Student: The target is a bacterial Fido domain-containing protein.

Its sequence is: MIYLTIEEVYFLHELSLQKAGGRPGVRDFTLIHSAVSRPAATFAGIDLYKDIYQKGAALIHSLILNHPFEDANKRTGFFSLNAFFHKNGYELKFTENEGIKLCLKIENKSYSFKNIASWLKKNTRKI

The starting minibinder is: MEPKITNKDWDLIIIYFSGTFKSEKERKEIKKKVYEILKYGIKYGLLSDVVLKLLKNHPDFADLFN

Folding the sequences together gives this model.
């Protein structure tokens, strides 16, 4: 399993601001670290998130709900999810507009963690 | 015509820096396109100071600032 670094997520955030605008800045760097580290979390040496769908759900859920940046948390979450899946030999089978809708459902909490993981399993494929 | 970086060009930049390419051949092709887009962005002042700082320290793009 290949995980994103904080630097990769931070750069994707800056690129999202350049593309679509928004207020610059990091609200809290520890929240970035927390979100980026969550997919690799273990308890007693055992992964808390057992497959790429749960790990991806953990990543995007944390980036959106921890709100580590002043703006563009949803778009950063989407781009980071896409990067994470591709690093591990998977690609997302949905449009940018469908990705935005997923992010809105995560933000408004209409999708639980399990809903996100199930949705990712249905909407990704191995490269 | 006004200088701008299009949404399609921003998508290429994001693909390159997210590593979302499928092969080394594709990476090299996208890198060449992104290099020209960033060169254009530097020339016309279309990139934020944060992006410029990150690019100056990037091994693939630091030479744009010579």
């Amino acid at each position: 399993m290949i995980y994103l670094t904080i630097e990769e997520v931070y750069f994707l955030h800056e690129l999202s601001l350049q593309k679509a605008g928004g207020r610059p800045g990091v609200r809290d760097f520890t929240l970035i670290h927390s979100a980026v580290s969550r997919p690799a979390a273990t308890f007693a040496g055992i992964d808390l998130y057992k497959d790429i769908y749960q790990k991806g759900a953990a990543l995007i859920h944390s980036l959106i709900l921890n709100h580590p940046f002043e703006d563009a948390n949803k778009r950063t979450g989407f781009f980071s999810l896409n990067a994470f899946f591709h690093k591990n030999g998977y690609e997302l089978k949905f449009t940018e507009n469908e990705g935005i809708k997923l992010c809105l459902k995560i933000e408004n909490k209409s999708y639980s963690f399990k809903n996100i993981a199930s949705w990712l399993k249905k909407n990704t494929r191995k490269i | 015509m006004e200088p701008k970086i299009t949404n399609k060009d921003w998508d290429l930049i994001i693909i390159y820096f997210s590593g979302t390419f499928k092969s080394e051949k594709e990476r090299k092709e996208i890198k060449k396109k992104v290099y020209e887009i960033l060169k254009y962005g530097i020339k016309y002042g279309l990139l934020s100071d944060v992006v410029l700082k990150l690019l100056k320290n990037h091994p693939d793009f630091a030479d744009l600032f010579n």

Tutor: The structures and binding effects here are predictions rather than measurements, so they may be mistaken.

Student: How does the binder mutation L54->F fare?

Tutor: It outperforms the starting design in silico and becomes the incumbent, the design to beat. In helix 3, L54 rests against target F11. Phenylalanine keeps that contact and also reaches target E8, so the larger ring probably covers more surface. Elsewhere, binder S18 shifts its packing from target A83 to F79 and gains a backbone hydrogen bond with A83, while binder F21 replaces T20 against target H86.

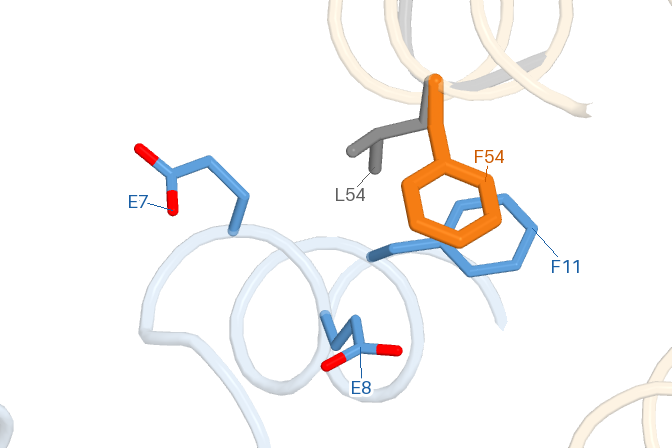
L54->F near target E7, E8 and F11, with the old binder laid onto the new pose, the old side chain gray, the new one orange and target residues blue. The close-ups each come from a single predicted structure, whose polar contacts are dashed; a bond that most other predictions lack is treated as absent in the text.

Student: With F54 in place, what about F17->I?

Tutor: That mutant underperforms the incumbent in silico by a wide margin. F17, in helix 1, lies against target F11 and L15, and with isoleucine the binder cannot be placed reliably. A short, branched side chain seems a poor substitute for the ring, although both are hydrophobic.

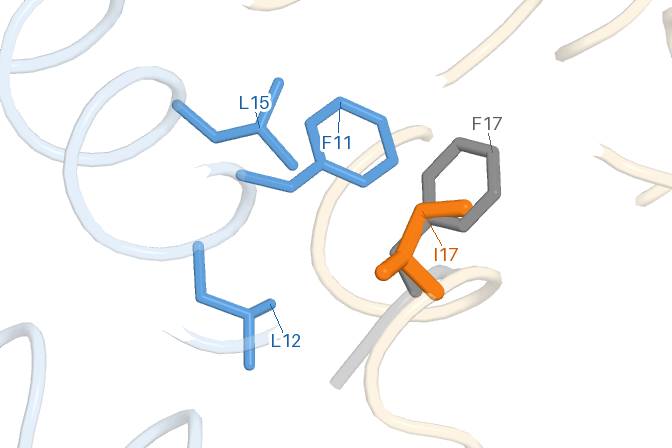
F17->I beside target F11, L12 and L15.

Student: And F21->Y together with V51->I?

Tutor: The pair outperforms the incumbent in silico, and both mutations carry forward. At loop position 21, tyrosine keeps the ring against target H86 and adds a hydrogen bond to it. In helix 3, isoleucine retains valine's contacts with target F11 and E14 and extends to L15. Binder L46 and S48 lose their backbone hydrogen bonds to target Q18. Either mutation, or both, could account for the gain.

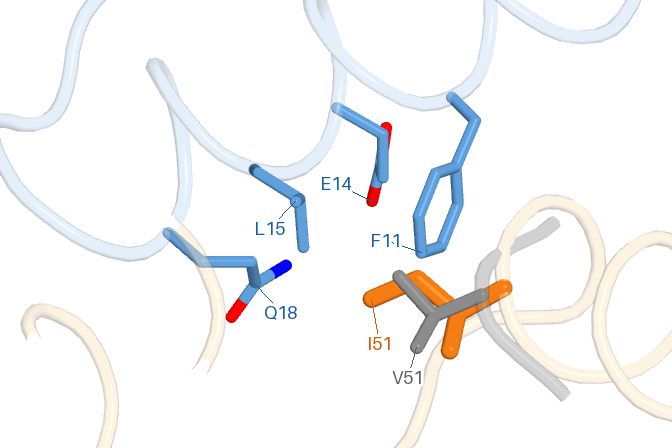
V51->I among target F11, E14, L15 and Q18.

Student: What does F17->N do?

Tutor: In silico it underperforms badly. Where phenylalanine covers target F11 and L15, the asparagine mutant yields no dependable binding pose. A small polar amide is presumably ill suited to that greasy patch.

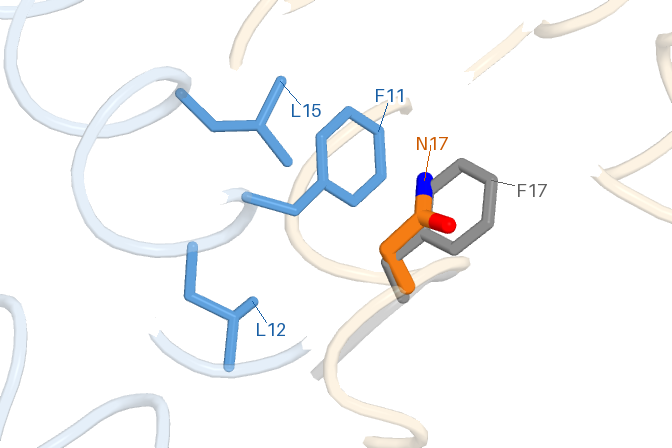
F17->N with target F11, L12 and L15.

Student: How about F17->Y?

Tutor: Tyrosine underperforms in silico, though less severely than isoleucine or asparagine. It still meets target F11, but trades L15 for E8 and L12 and hydrogen bonds to E8. The hydroxyl may draw the ring toward a polar partner at the expense of more useful hydrophobic packing.

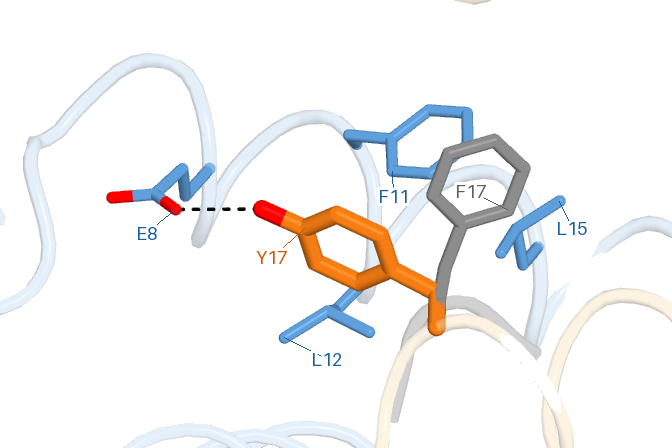
F17->Y alongside target E8, F11, L12 and L15.

Student: What happens with V50->S?

Tutor: It heavily underperforms the incumbent in silico. V50 in helix 3 leans on target E14, and serine touches both Y10 and E14 of the target, so the contacts alone don't explain the drop. Valine's greater nonpolar bulk may matter.

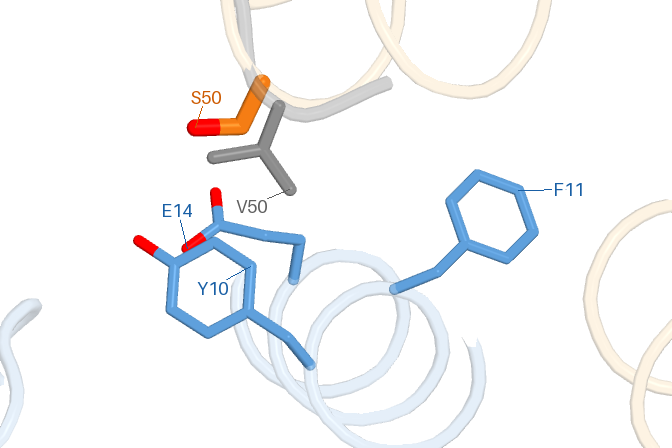
V50->S near target Y10, F11 and E14.

Student: Suppose N7->K is combined with I51->L.

Tutor: This double mutant underperforms sharply in silico. N7 in helix 1 only grazes target K19, and lysine finds no lasting partner. Leucine at 51 meets the same target F11, E14 and L15 as isoleucine, and binder L55 gains contact with F11. Repulsion from target K19 or a poorer fit of leucine's branching is conceivable, but the effects can't be separated.

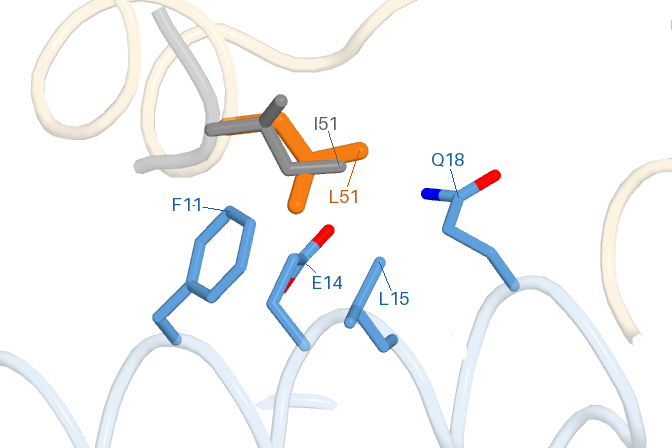
I51->L with target F11, E14, L15 and Q18.

Student: What about I14->V with F17->K?

Tutor: Together they underperform by a large margin in silico. In the incumbent's helix 1, I14 touches target L15, K19 and F79, while F17 covers target F11 and L15. The mutant has no trustworthy pose. A charge on that hydrophobic patch is a plausible culprit, but shortening residue 14 may contribute too.

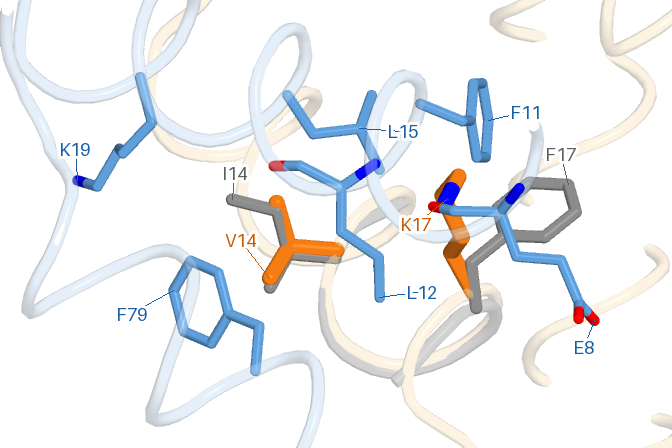
I14->V and F17->K laid onto the earlier design's pose, with target E8, F11, L12, L15, K19 and F79.

Student: How does D11->P compare?

Tutor: Proline underperforms severely in silico. Binder D11 lies against target K19 and forms a salt bridge with it, whereas proline holds no stable contact. Binder W10 also loses target L15. Besides removing the charge, proline lacks a backbone NH and may distort helix 1.

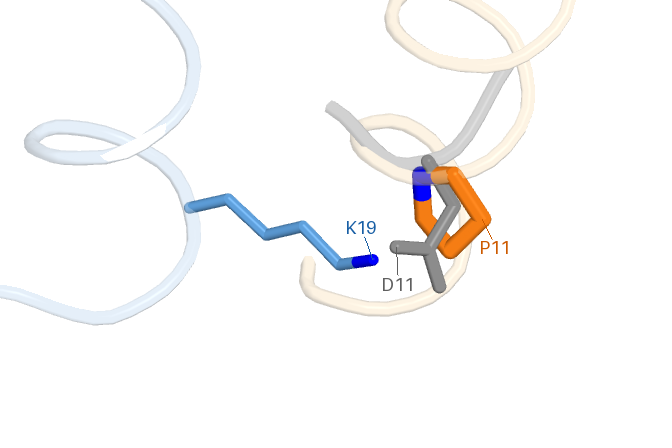
D11->P beside target K19.

Student: And N7->D?

Tutor: It underperforms the incumbent in silico. Asparagine brushes target K19, but aspartate makes no persistent contact despite its complementary charge. The contacts offer little explanation for the loss, though they show that a nearby opposite charge doesn't guarantee a salt bridge.

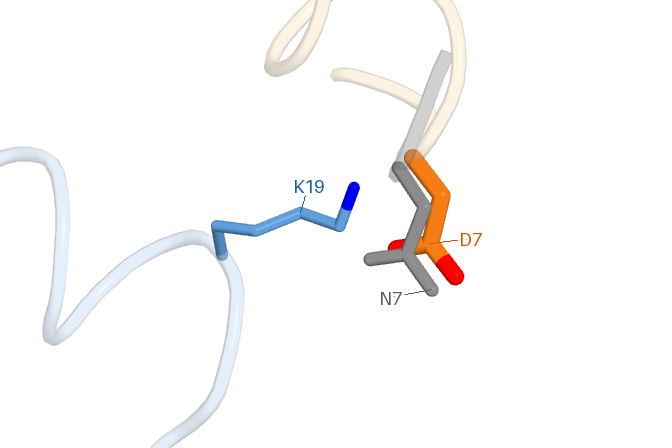
N7->D near target K19.

Student: What comes of G19->Q plus I51->F?

Tutor: In silico, the combination greatly underperforms. In the binder's loop, G19 hardly reaches target H86, while Q19 makes a backbone hydrogen bond to it. Phenylalanine at 51 keeps target F11 and L15 but loses E14. Binder T20 and S48 gain contacts with target H86 and Q18, respectively, yet binder W10 and I13 come away from target L15. Binder D11 also stops packing against target K19 and sits near the like-charged target E96. The gains seem not to repay the disturbance along helix 1, though neither mutation can be blamed alone.

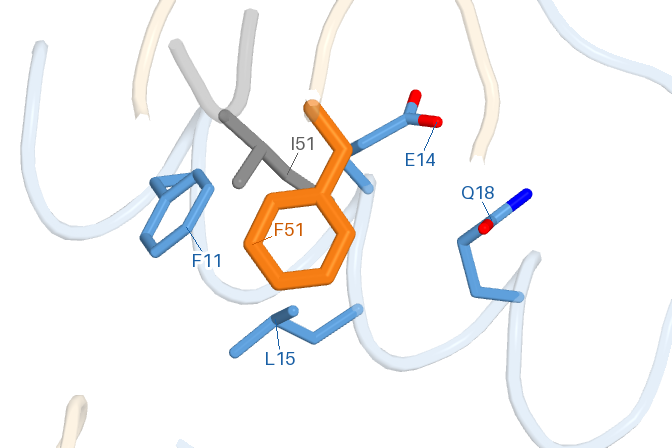
I51->F among target F11, E14, L15 and Q18.

Student: What does F17->M give?

Tutor: A mutant that strongly underperforms in silico. Methionine touches target F11 and L15 just as phenylalanine does, so the partners don't explain it. Since tyrosine is the least damaging replacement, the likely requirement is a flat, rigid aromatic ring.

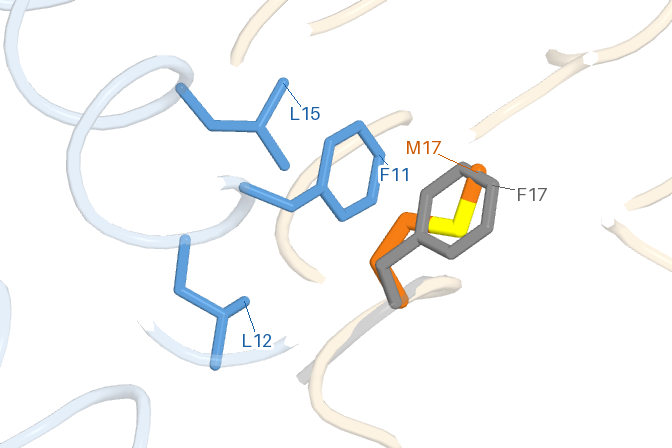
F17->M next to target F11, L12 and L15.

Student: How about N7->Y?

Tutor: Tyrosine outperforms the incumbent in silico and is kept. Asparagine's glancing touch on target K19 becomes real packing. The ring probably lies along the hydrocarbon part of the lysine, a contact that neither aspartate nor lysine at position 7 establishes.

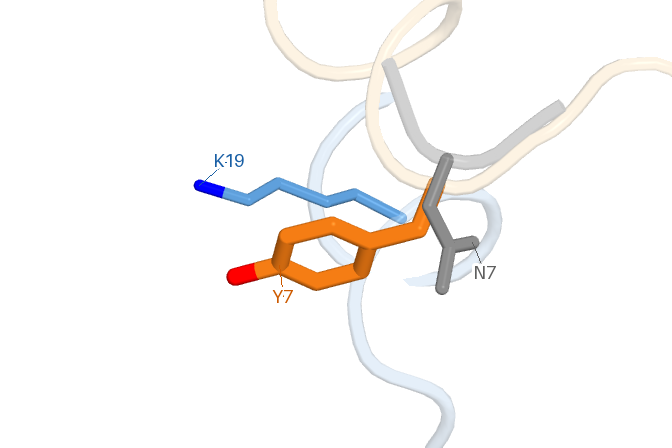
N7->Y beside target K19.

Student: Building on Y7, what does V50->R do?

Tutor: It underperforms in silico. In this incumbent, V50 touches target Y10 and E14, and arginine touches both without forming a salt bridge, so the cause is unclear. Its nonpolar stem may partly stand in for valine, which would fit its smaller penalty than serine's.

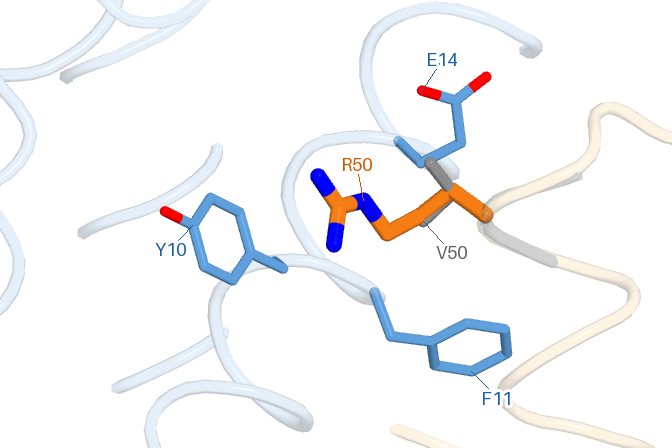
V50->R with target Y10, F11 and E14.

Student: And Y7->N alongside F54->Y?

Tutor: That pair underperforms the incumbent in silico. Position 7 goes back to skimming target K19, while tyrosine at 54 keeps phenylalanine's contacts with target E7, E8 and F11. Undoing the earlier gain at 7 could be explanation enough, so the added hydroxyl's effect remains uncertain.

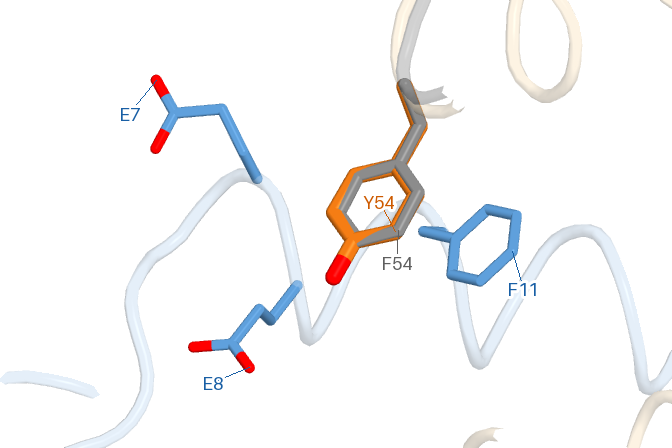
F54->Y near target E7, E8 and F11.

Student: What is the result of W10->T?

Tutor: The mutant underperforms steeply in silico. W10 in helix 1 spans target L15, Q18 and K19, whereas threonine reaches only Q18 and K19. Binder F17 and I51 lose target L15 as well, suggesting that the large indole supports the packing around it.

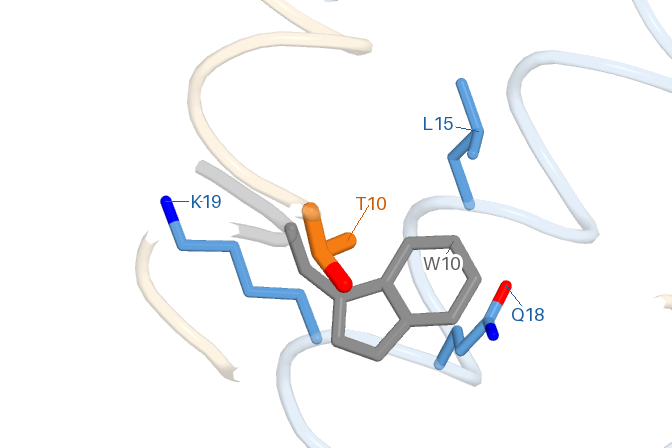
W10->T alongside target L15, Q18 and K19.

Student: How does I13->K do?

Tutor: In silico it underperforms drastically. I13 in helix 1 sits against target L15, and with lysine no convincing complex emerges. Burying a charge in the hydrophobic cluster around that leucine is probably costly.

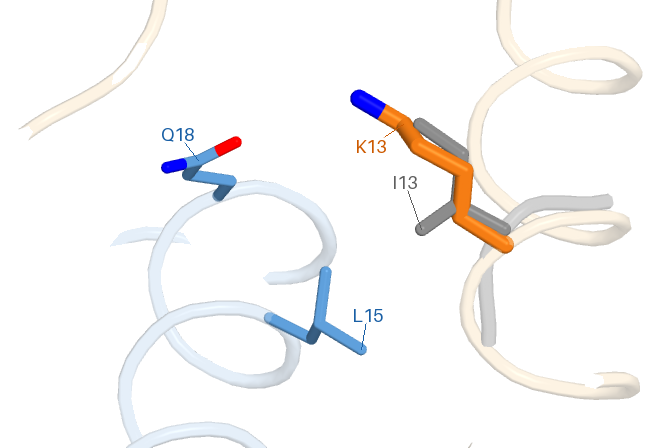
I13->K near target L15 and Q18.

Student: What about S18->T?

Tutor: It outperforms in silico and becomes the new incumbent. In helix 1, S18 touches target F79 and shares a backbone hydrogen bond with target A83. Threonine keeps the F79 contact without that bond, so the contacts don't explain the gain. Its extra methyl group may fill the space beside the ring more snugly.

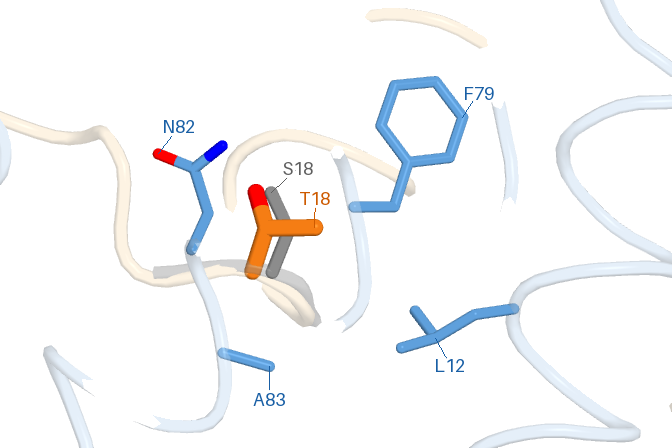
S18->T among target L12, F79, N82 and A83.

Student: And I14->L?

Tutor: It roughly ties the incumbent in silico, so I14 stays. Leucine meets the same target L15, K19 and F79, although binder F17 loses its contact with L15. The position appears to tolerate different branching at the same size.

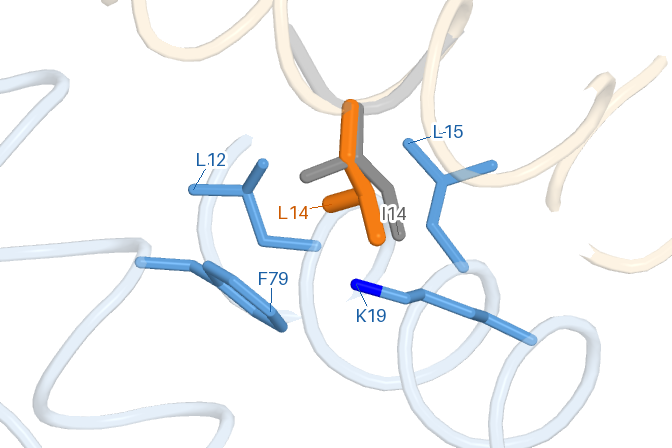
I14->L with target L12, L15, K19 and F79.

Student: Which design comes out best overall?

Tutor: The one carrying N7->Y, S18->T, F21->Y, V51->I and L54->F, which far outperforms the start in silico and has a confidently predicted interface.

Its sequence is: MEPKITYKDWDLIIIYFTGTYKSEKERKEIKKKVYEILKYGIKYGLLSDVILKFLKNHPDFADLFN

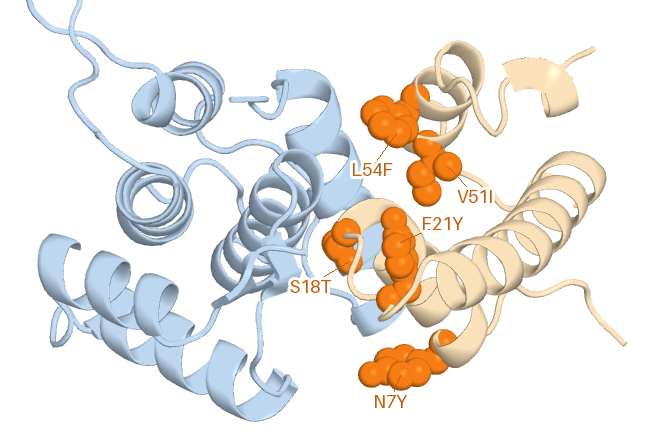
The whole final complex, with the target pale blue, the binder pale orange and side chains that differ from the start as orange spheres.

Student: So what does this target want from a binder?

Tutor: The predictions favor close hydrophobic cover over target F11, L15 and F79. Binder helix 1 supplies a large aromatic at 10, aliphatic side chains at 13 and 14, phenylalanine at 17 and threonine at 18. Helix 3 does best with valine at 50 against target E14, and with isoleucine at 51 and phenylalanine at 54 against target F11.

Around that core, they favor binder Y7 and D11 against target K19, combining ring packing with a salt bridge. Binder Y21 hydrogen bonds to target H86, though its benefit is seen only together with I51. Binder T20 rests on target N82, and binder S48 hydrogen bonds to target E14.

On the binder, the predictions argue against replacing F17, even with another hydrophobic residue, and against shrinking W10, putting lysine at 13 or proline at 11, or using aspartate at 7 and serine or arginine at 50. A new hydrogen bond is not expected to make up for lost packing on target L15.